Biochemist: The target is a Sigma-70-like protein from Nocardia, possibly just one domain: MIYESNRSITSSITFEWADCLPGREEPAWELSWRPEPLLTREQARAAMELTEWCSGGAEPGKRAEEIAAELGTTVQHVMAVLHQRMLERGRP

Our starting nanobody, numbered sequentially, is: DVQLVESGGGLVQPGGSLRLSCAASESISSWWAIAWYRQGPGEQRELVAVIIDDDITLYADSVKGRFTISRDNAKNMVYLLMSNLRPEDTAVYYCNRSLFGPWGQGTQVTVSS

Computed backbone of the complex, before any changes:
Amino acid sequence: MIYESNRSITSSITFEWADCLPGREEPAWELSWRPEPLLTREQARAAMELTEWCSGGAEPGKRAEEIAAELGTTVQHVMAVLHQRMLERGRP
Amino acid sequence: DVQLVESGGGLVQPGGSLRLSCAASESISSWWAIAWYRQGPGEQRELVAVIIDDDITLYADSVKGRFTISRDNAKNMVYLLMSNLRPEDTAVYYCNRSLFGPWGQGTQVTVSS
């Protein structure tokens, strides 16, 4: 589930987030797993939806592929990045 | 919902090997990521290994070089080959397509002399 405030977008299922950098005109949003390039708020919201889908390992729908393409990446690459981050975080 | 059934656990001495299996109730050929997790006594479930598509494998540092994840789409099977086992590997092992459930019963691996 995505939680959005004026300055942040967070999730109930992943530790990844997006934050709005203060004092900037859009694009101003930073993703936790891909800090550059900065995103518009709408792009950051879409990227967080993609982040949730890719964290679950389910077959991505067409919408997930479209968001990844708009970010200049692929669903497979996003899954690899996110799972590597989960492995690093999940170690004792 | 797809069902995943883990098997192949058991009691093994330190330095031993086991191969865990995960049988799926449906075709896995379209699955993008499949993972093995483990949960030791009194611990939170942790991610151990991931296979993304058929070509990207990722491992926790604690198991790198000792564990190998693989998949056989024709048999709807996912495997975890574990070698050079240590007492710290003692846990219930789970496979899952989804990081957050639902979880099966898992398969117990006990590494002890």

Structural biologist: All structures and outcomes here are computed, and only experiments could confirm them.

Biochemist: What do W31I in CDR1 and F100I in CDR3 do?

Structural biologist: The pair ranks higher and becomes the current lead. I31 grazes target E59, where tryptophan had no steady contact, and I100 keeps phenylalanine's packing against target I13. Binder W32 trades packing on target E59 for hydrogen bonds to E59 and P60 and packing on E65. Neither substitution can take sole credit.

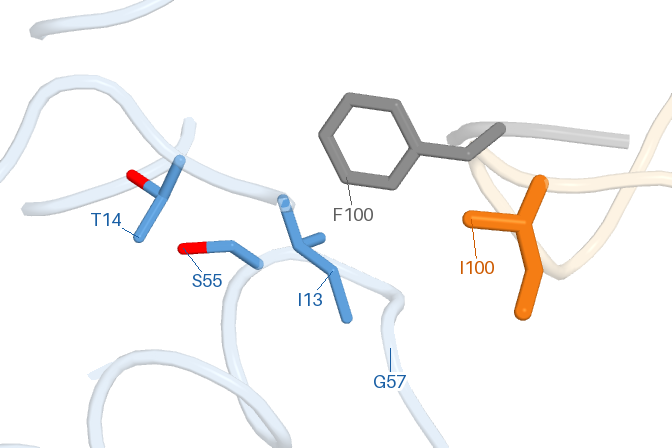
F100I beside target I13 and S55, with the old side chain gray, the new orange and target residues blue. Throughout, dashed lines are the polar contacts of just the one model drawn; the text goes by what most predictions agree on, which may be fewer bonds.

Biochemist: And D55N in CDR2 with S98L in CDR3?

Structural biologist: That ranks far lower. D55 hydrogen-bonds to target Q76, and S98 to the backbone of target G56; their replacements only brush those partners. Leucine has no hydroxyl to offer. Binder W32 also loses its new hydrogen bonds.

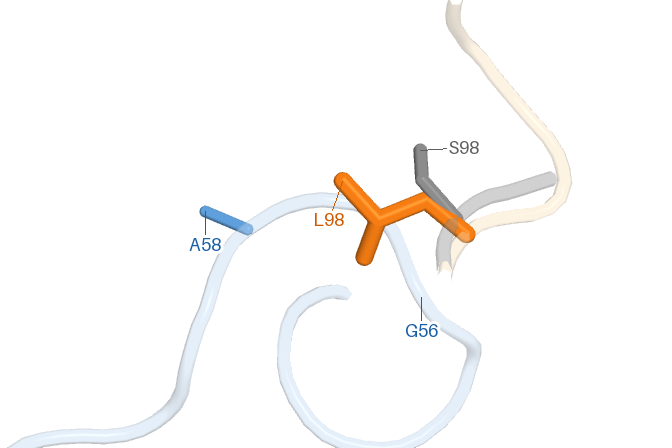
S98L near target G56 and A58.

Biochemist: What about I52V in CDR2 with L99S in CDR3?

Structural biologist: They are predicted to be strongly deleterious. I52 covers target Q76, M79 and A80, whereas the shorter valine reaches only M79. L99 rests against target S55 and M86 and shares a backbone hydrogen bond with G56; serine just bonds to the S55 backbone. Lost hydrophobic packing is a plausible cause.

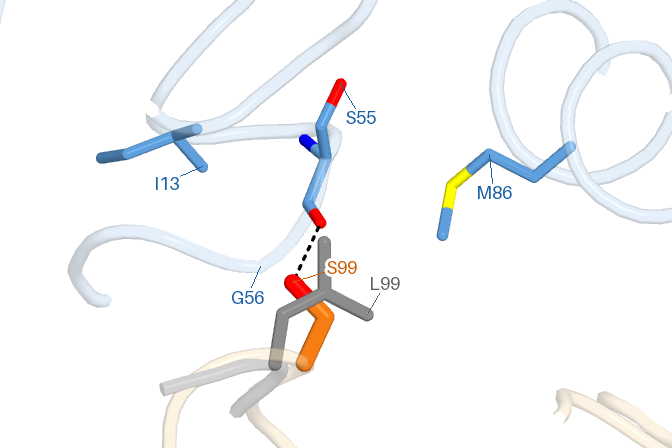
L99S among target I13, S55, G56 and M86.

Biochemist: How does W32Y in CDR1 fare with L99E?

Structural biologist: It ranks lower. Tyrosine keeps much of tryptophan's packing and swaps a hydrogen bond to target P60 for one to E65. Glutamate retains target M86 but loses S55 and G56, and binder I56 comes off target Q76 and A80.

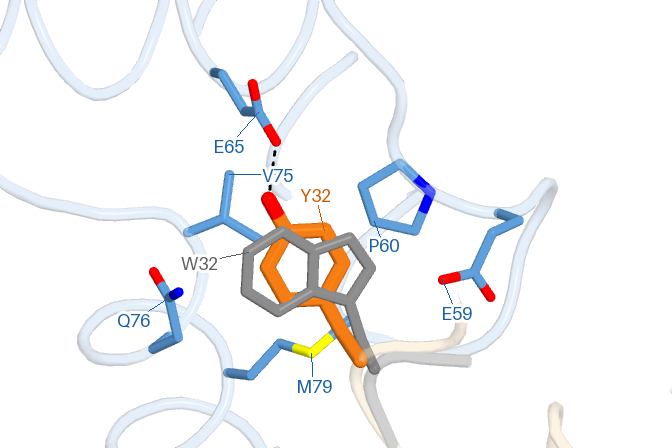
W32Y with target E59, P60, E65 and M79.

Biochemist: Next, I34L in CDR1 with I52V?

Structural biologist: This step is predicted to be deleterious. Neither residue at 34 steadily touches the target, while V52 keeps target Q76 and M79 but loses A80. The missing methyl group may matter, though an indirect effect of L34 is possible.

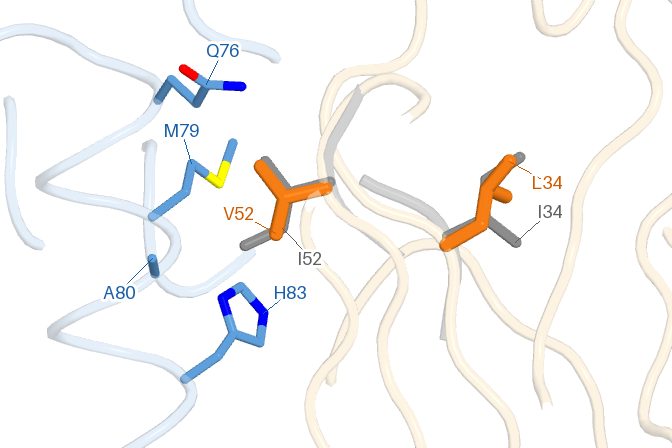
I52V and I34L, with target Q76, M79, A80 and H83.

Biochemist: What happens with S30R in CDR1 and L99I?

Structural biologist: The prediction is neutral, so the current lead stays. Arginine, like serine, hardly meets target E59. I99 shifts its packing from target S55 and M86 to I13 and G56, preserving the backbone bond to G56.

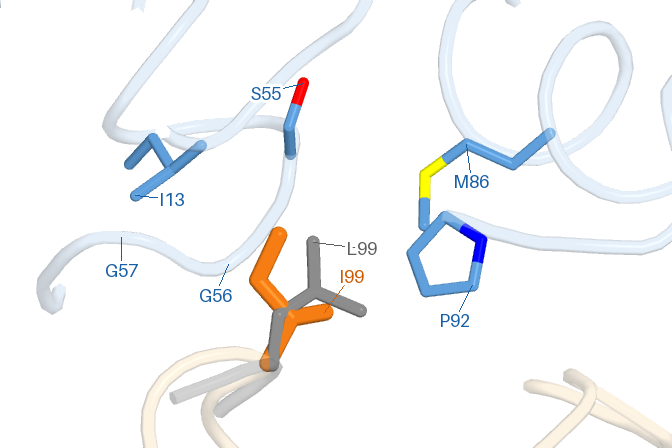
L99I amid target I13, S55, G56 and M86.

Biochemist: And S30R with L99G?

Structural biologist: That ranks far lower. R30 now forms a salt bridge with target E59, but glycine makes no steady contact, and binder W32 loses its bonds to target E59 and P60. Only position 99 differs from the previous step, so glycine is implicated, probably through lost packing or a floppier loop.

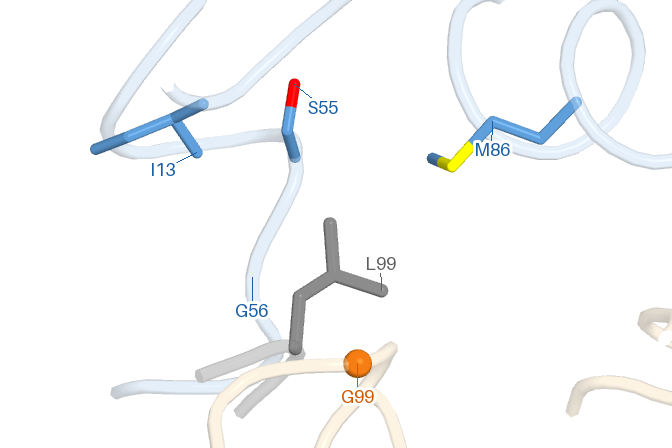
L99G near target I13, S55, G56 and M86.

Biochemist: Suppose L99I comes with I100F?

Structural biologist: The combination is predicted to be strongly deleterious. Phenylalanine still lies against target I13, but I99 makes only glancing contacts, without the bond to target G56, and binder W32 loses its first-step gains. Since L99I is tolerated alongside S30R, I suspect the bulkier ring at 100.

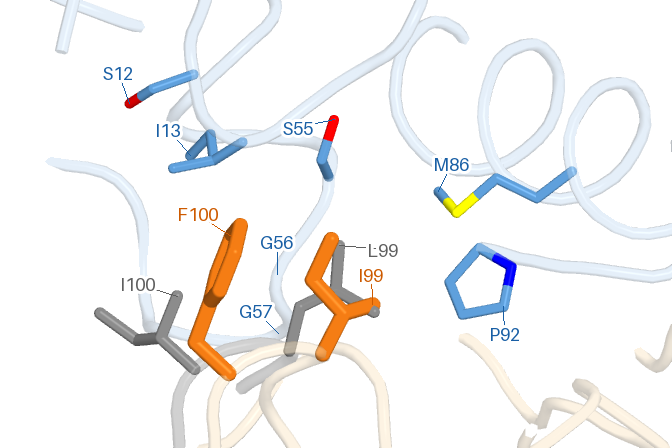
L99I and I100F with target I13, S55, G56 and M86.

Biochemist: What of Y59G in CDR2 and R97Q in CDR3?

Structural biologist: They rank lower. Binder position 59 only skims target L87 either way. R97 forms a salt bridge with target E59, which uncharged glutamine cannot; Q97 instead makes a backbone bond with target G57. Binder S98 also loses its hydrogen bond, so weaker polar anchoring may contribute.

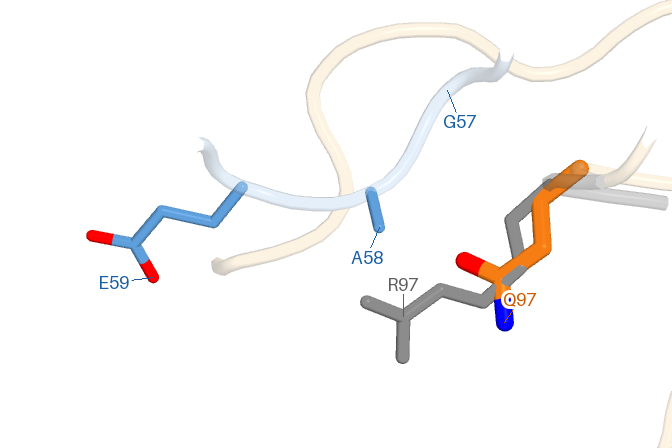
R97Q beside target G57, A58 and E59.

Biochemist: Then W32V with L58T in CDR2?

Structural biologist: This ranks far lower. In the current lead, W32 spreads across target P60, E65, V75, Q76 and M79, and L58 covers target A80, H83 and Q84. The variant cannot be placed reliably on the target, so its contacts are unknown.

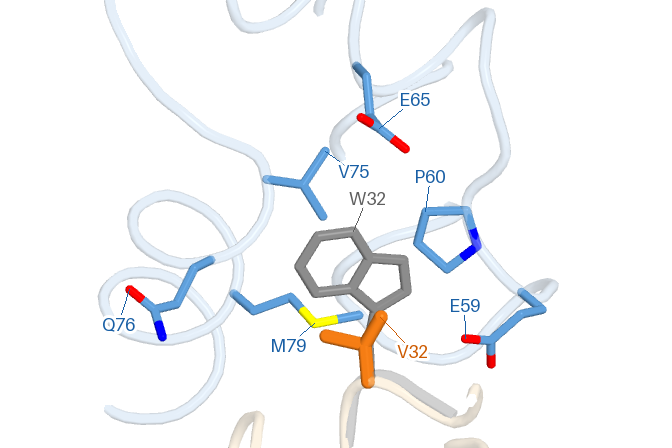
W32V laid onto the earlier design's pose, near target P60, E65 and M79.

Biochemist: How about V50N in CDR2 with I100H?

Structural biologist: The predicted effect is strongly deleterious. V50 sits against target H83 and I100 against target I13. More polar side chains may suit those spots poorly, but there is no dependable pose to check that against.

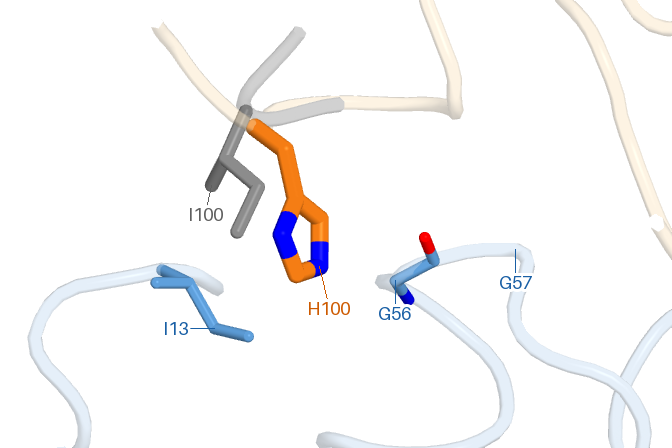
I100H near target I13, G56 and G57.

Biochemist: And W32I with I56S in CDR2?

Structural biologist: That also ranks far lower. It removes the tryptophan ring and the isoleucine that lies on target Q76 and A80. The modelled arrangement is too uncertain to say which matters more.

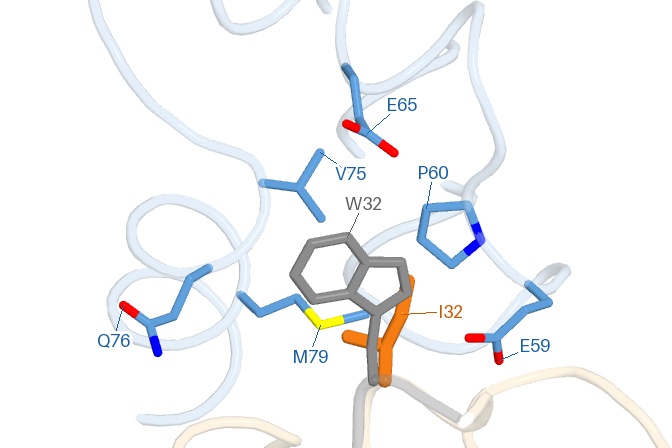
W32I overlaid on the earlier design's pose, beside target P60, Q76 and M79.

Biochemist: What does A33I in CDR1 do with I52L?

Structural biologist: Together they are predicted to be strongly deleterious. A33 and I52 both touch target M79. Enlarging one and reshaping the other might crowd that helix, although no trustworthy pose supports this guess.

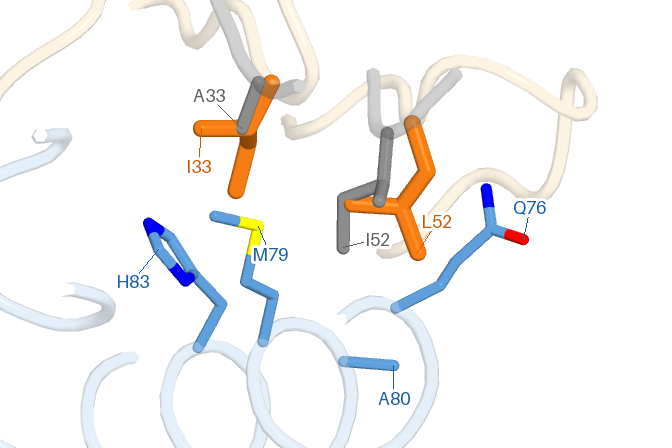
I52L and A33I with target Q76, M79, A80 and H83.

Biochemist: Where do I31L and Y59L land?

Structural biologist: They rank far lower. Both positions remain peripheral: 31 brushes target G57 instead of E59, and 59 still skims target L87. Those contacts don't explain the drop, though elsewhere binder W32 loses its bonds to target E59 and P60.

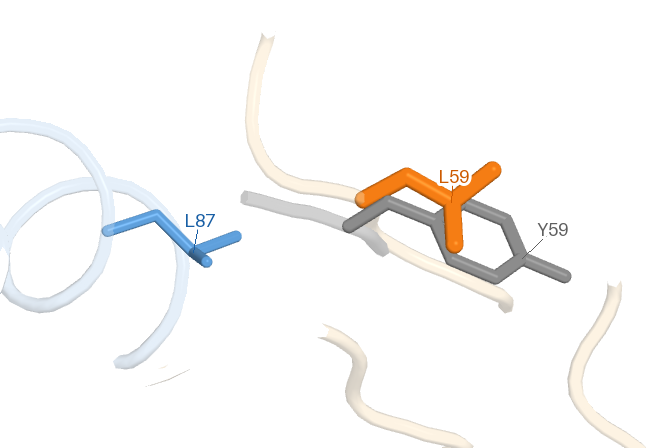
Y59L beside target L87.

Biochemist: And I52L paired with R97L?

Structural biologist: That step is predicted to be strongly deleterious. L52 keeps target A80 but loses Q76 and M79, suggesting that branching matters even at equal size. L97 settles against target G57 and A58, giving up the salt bridge to E59. Either loss could contribute.

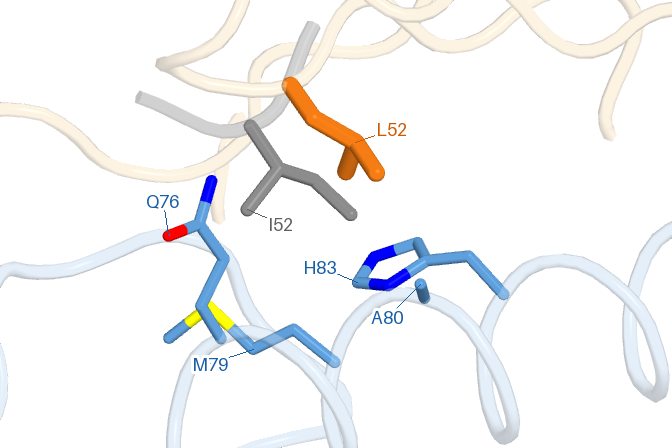
I52L facing target Q76, M79, A80 and H83.

Biochemist: What about W32S with D53G in CDR2?

Structural biologist: This ranks higher and becomes the current lead. Serine gives up most of tryptophan's packing and the bond to target P60, but keeps M79 and its own backbone bond to target E59, adding a side-chain bond there. G53 loses aspartate's hydrogen bond to target Q76, and binder I52 shifts from target Q76 to H83. A small hydroxyl may suit the E59 carboxylate, or glycine may relax CDR2; their effects can't be separated.

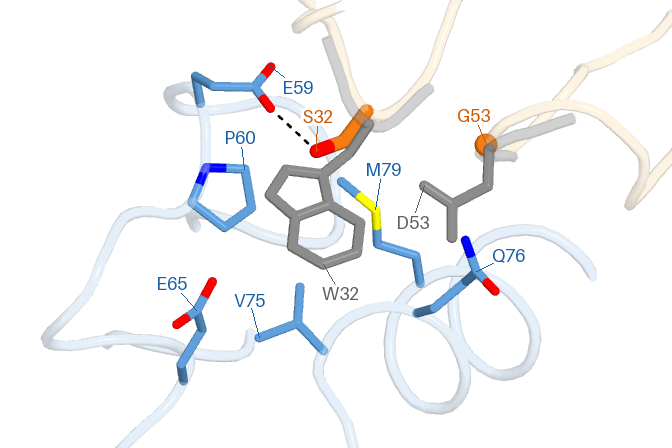
W32S and D53G with target E59, P60, Q76 and M79.

Biochemist: From there, S30G and Y59F?

Structural biologist: They are predicted to be neutral and aren't carried forward. Before and after, binder position 30 only grazes target E59, and binder position 59 target L87. Binder L99 loses its packing on target G56 at no apparent cost.

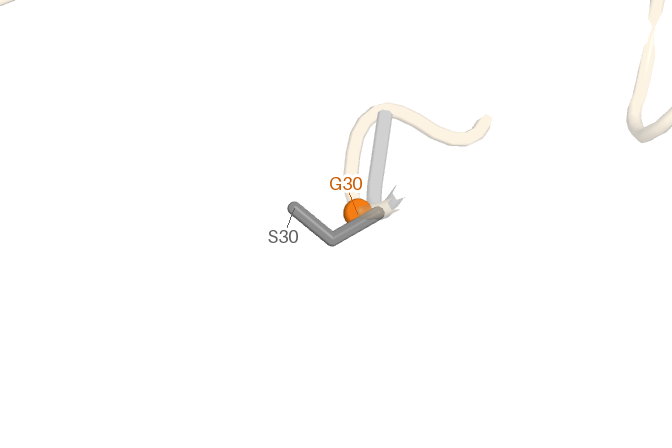
S30G, with no target residue close enough to draw.

Biochemist: How do L99E and I100H fare together?

Structural biologist: They rank lower. Histidine keeps the packing on target I13 and adds a bond to its backbone. Glutamate holds target M86 but loses leucine's contacts with G56, and binder S98 loses its bond there too. A charge at 99 may fit this target loop poorly.

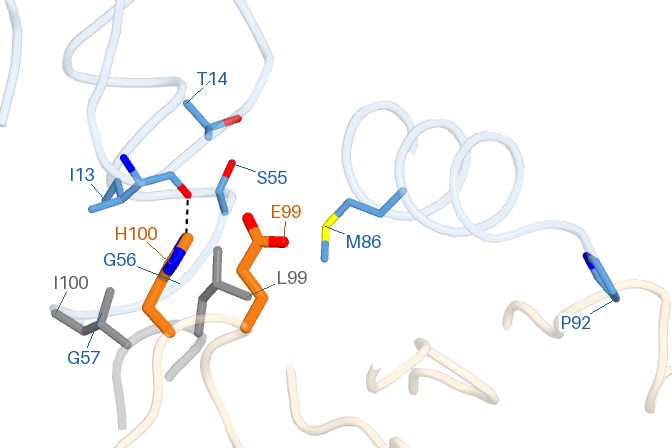
L99E and I100H among target I13, G56 and M86.

Biochemist: And D54E in CDR2 with L99E?

Structural biologist: The prediction is strongly deleterious. Neither acid at 54 has a steady partner. E99 loses both target G56 and M86, merely brushing I13 and S55, and binder A33 leaves target M79. Every design containing L99E ranks lower, though it never appears alone.

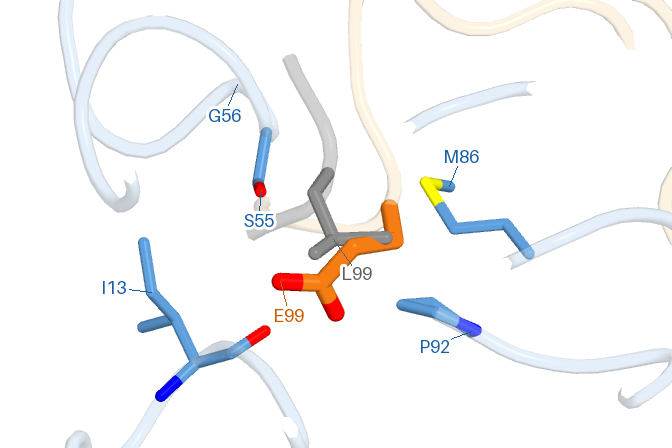
L99E near target I13, S55, G56 and M86.

Biochemist: Which design is best overall?

Structural biologist: The one carrying W31I, W32S, D53G and F100I. It ranks far higher than the start, with a confidently predicted interface: DVQLVESGGGLVQPGGSLRLSCAASESISSISAIAWYRQGPGEQRELVAVIIGDDITLYADSVKGRFTISRDNAKNMVYLLMSNLRPEDTAVYYCNRSLIGPWGQGTQVTVSS

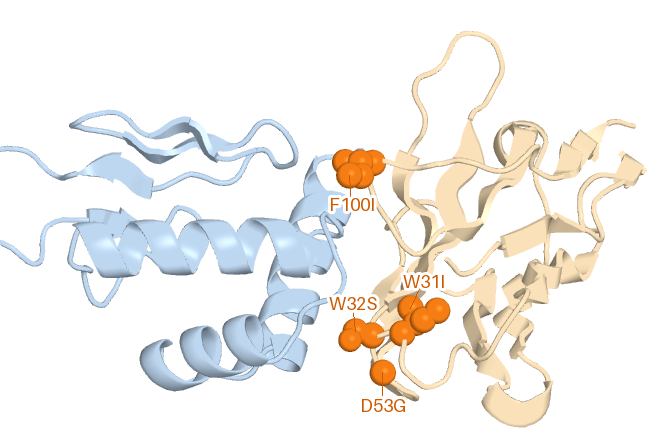
The final complex, target pale blue and binder pale orange, with side chains that differ from the start as orange spheres.

Biochemist: So what does this target want from a binder?

Structural biologist: The predictions favor hydrophobic side chains along the target's helical surface from Q76 to L87, supplied by binder A33, framework L47, V50, I52, I56 and L58. At 52, designs with isoleucine outrank those with valine or leucine.

At the target's loops, they favor polar anchors: binder R97 and S32 on target E59, and binder S98 on the backbone of target G56. Beside these they prefer aliphatic residues, leucine or isoleucine at 99 with the backbone bond to G56 intact, and isoleucine at 100 against target I13.

They disfavor glycine, serine or glutamate at 99, and designs that remove the charge at 97 or make 50, 56 or 58 polar. Position 32 needn't be large, at least with serine there and glycine at 53. Because the substitutions come in pairs, most of these single-position preferences remain inferences.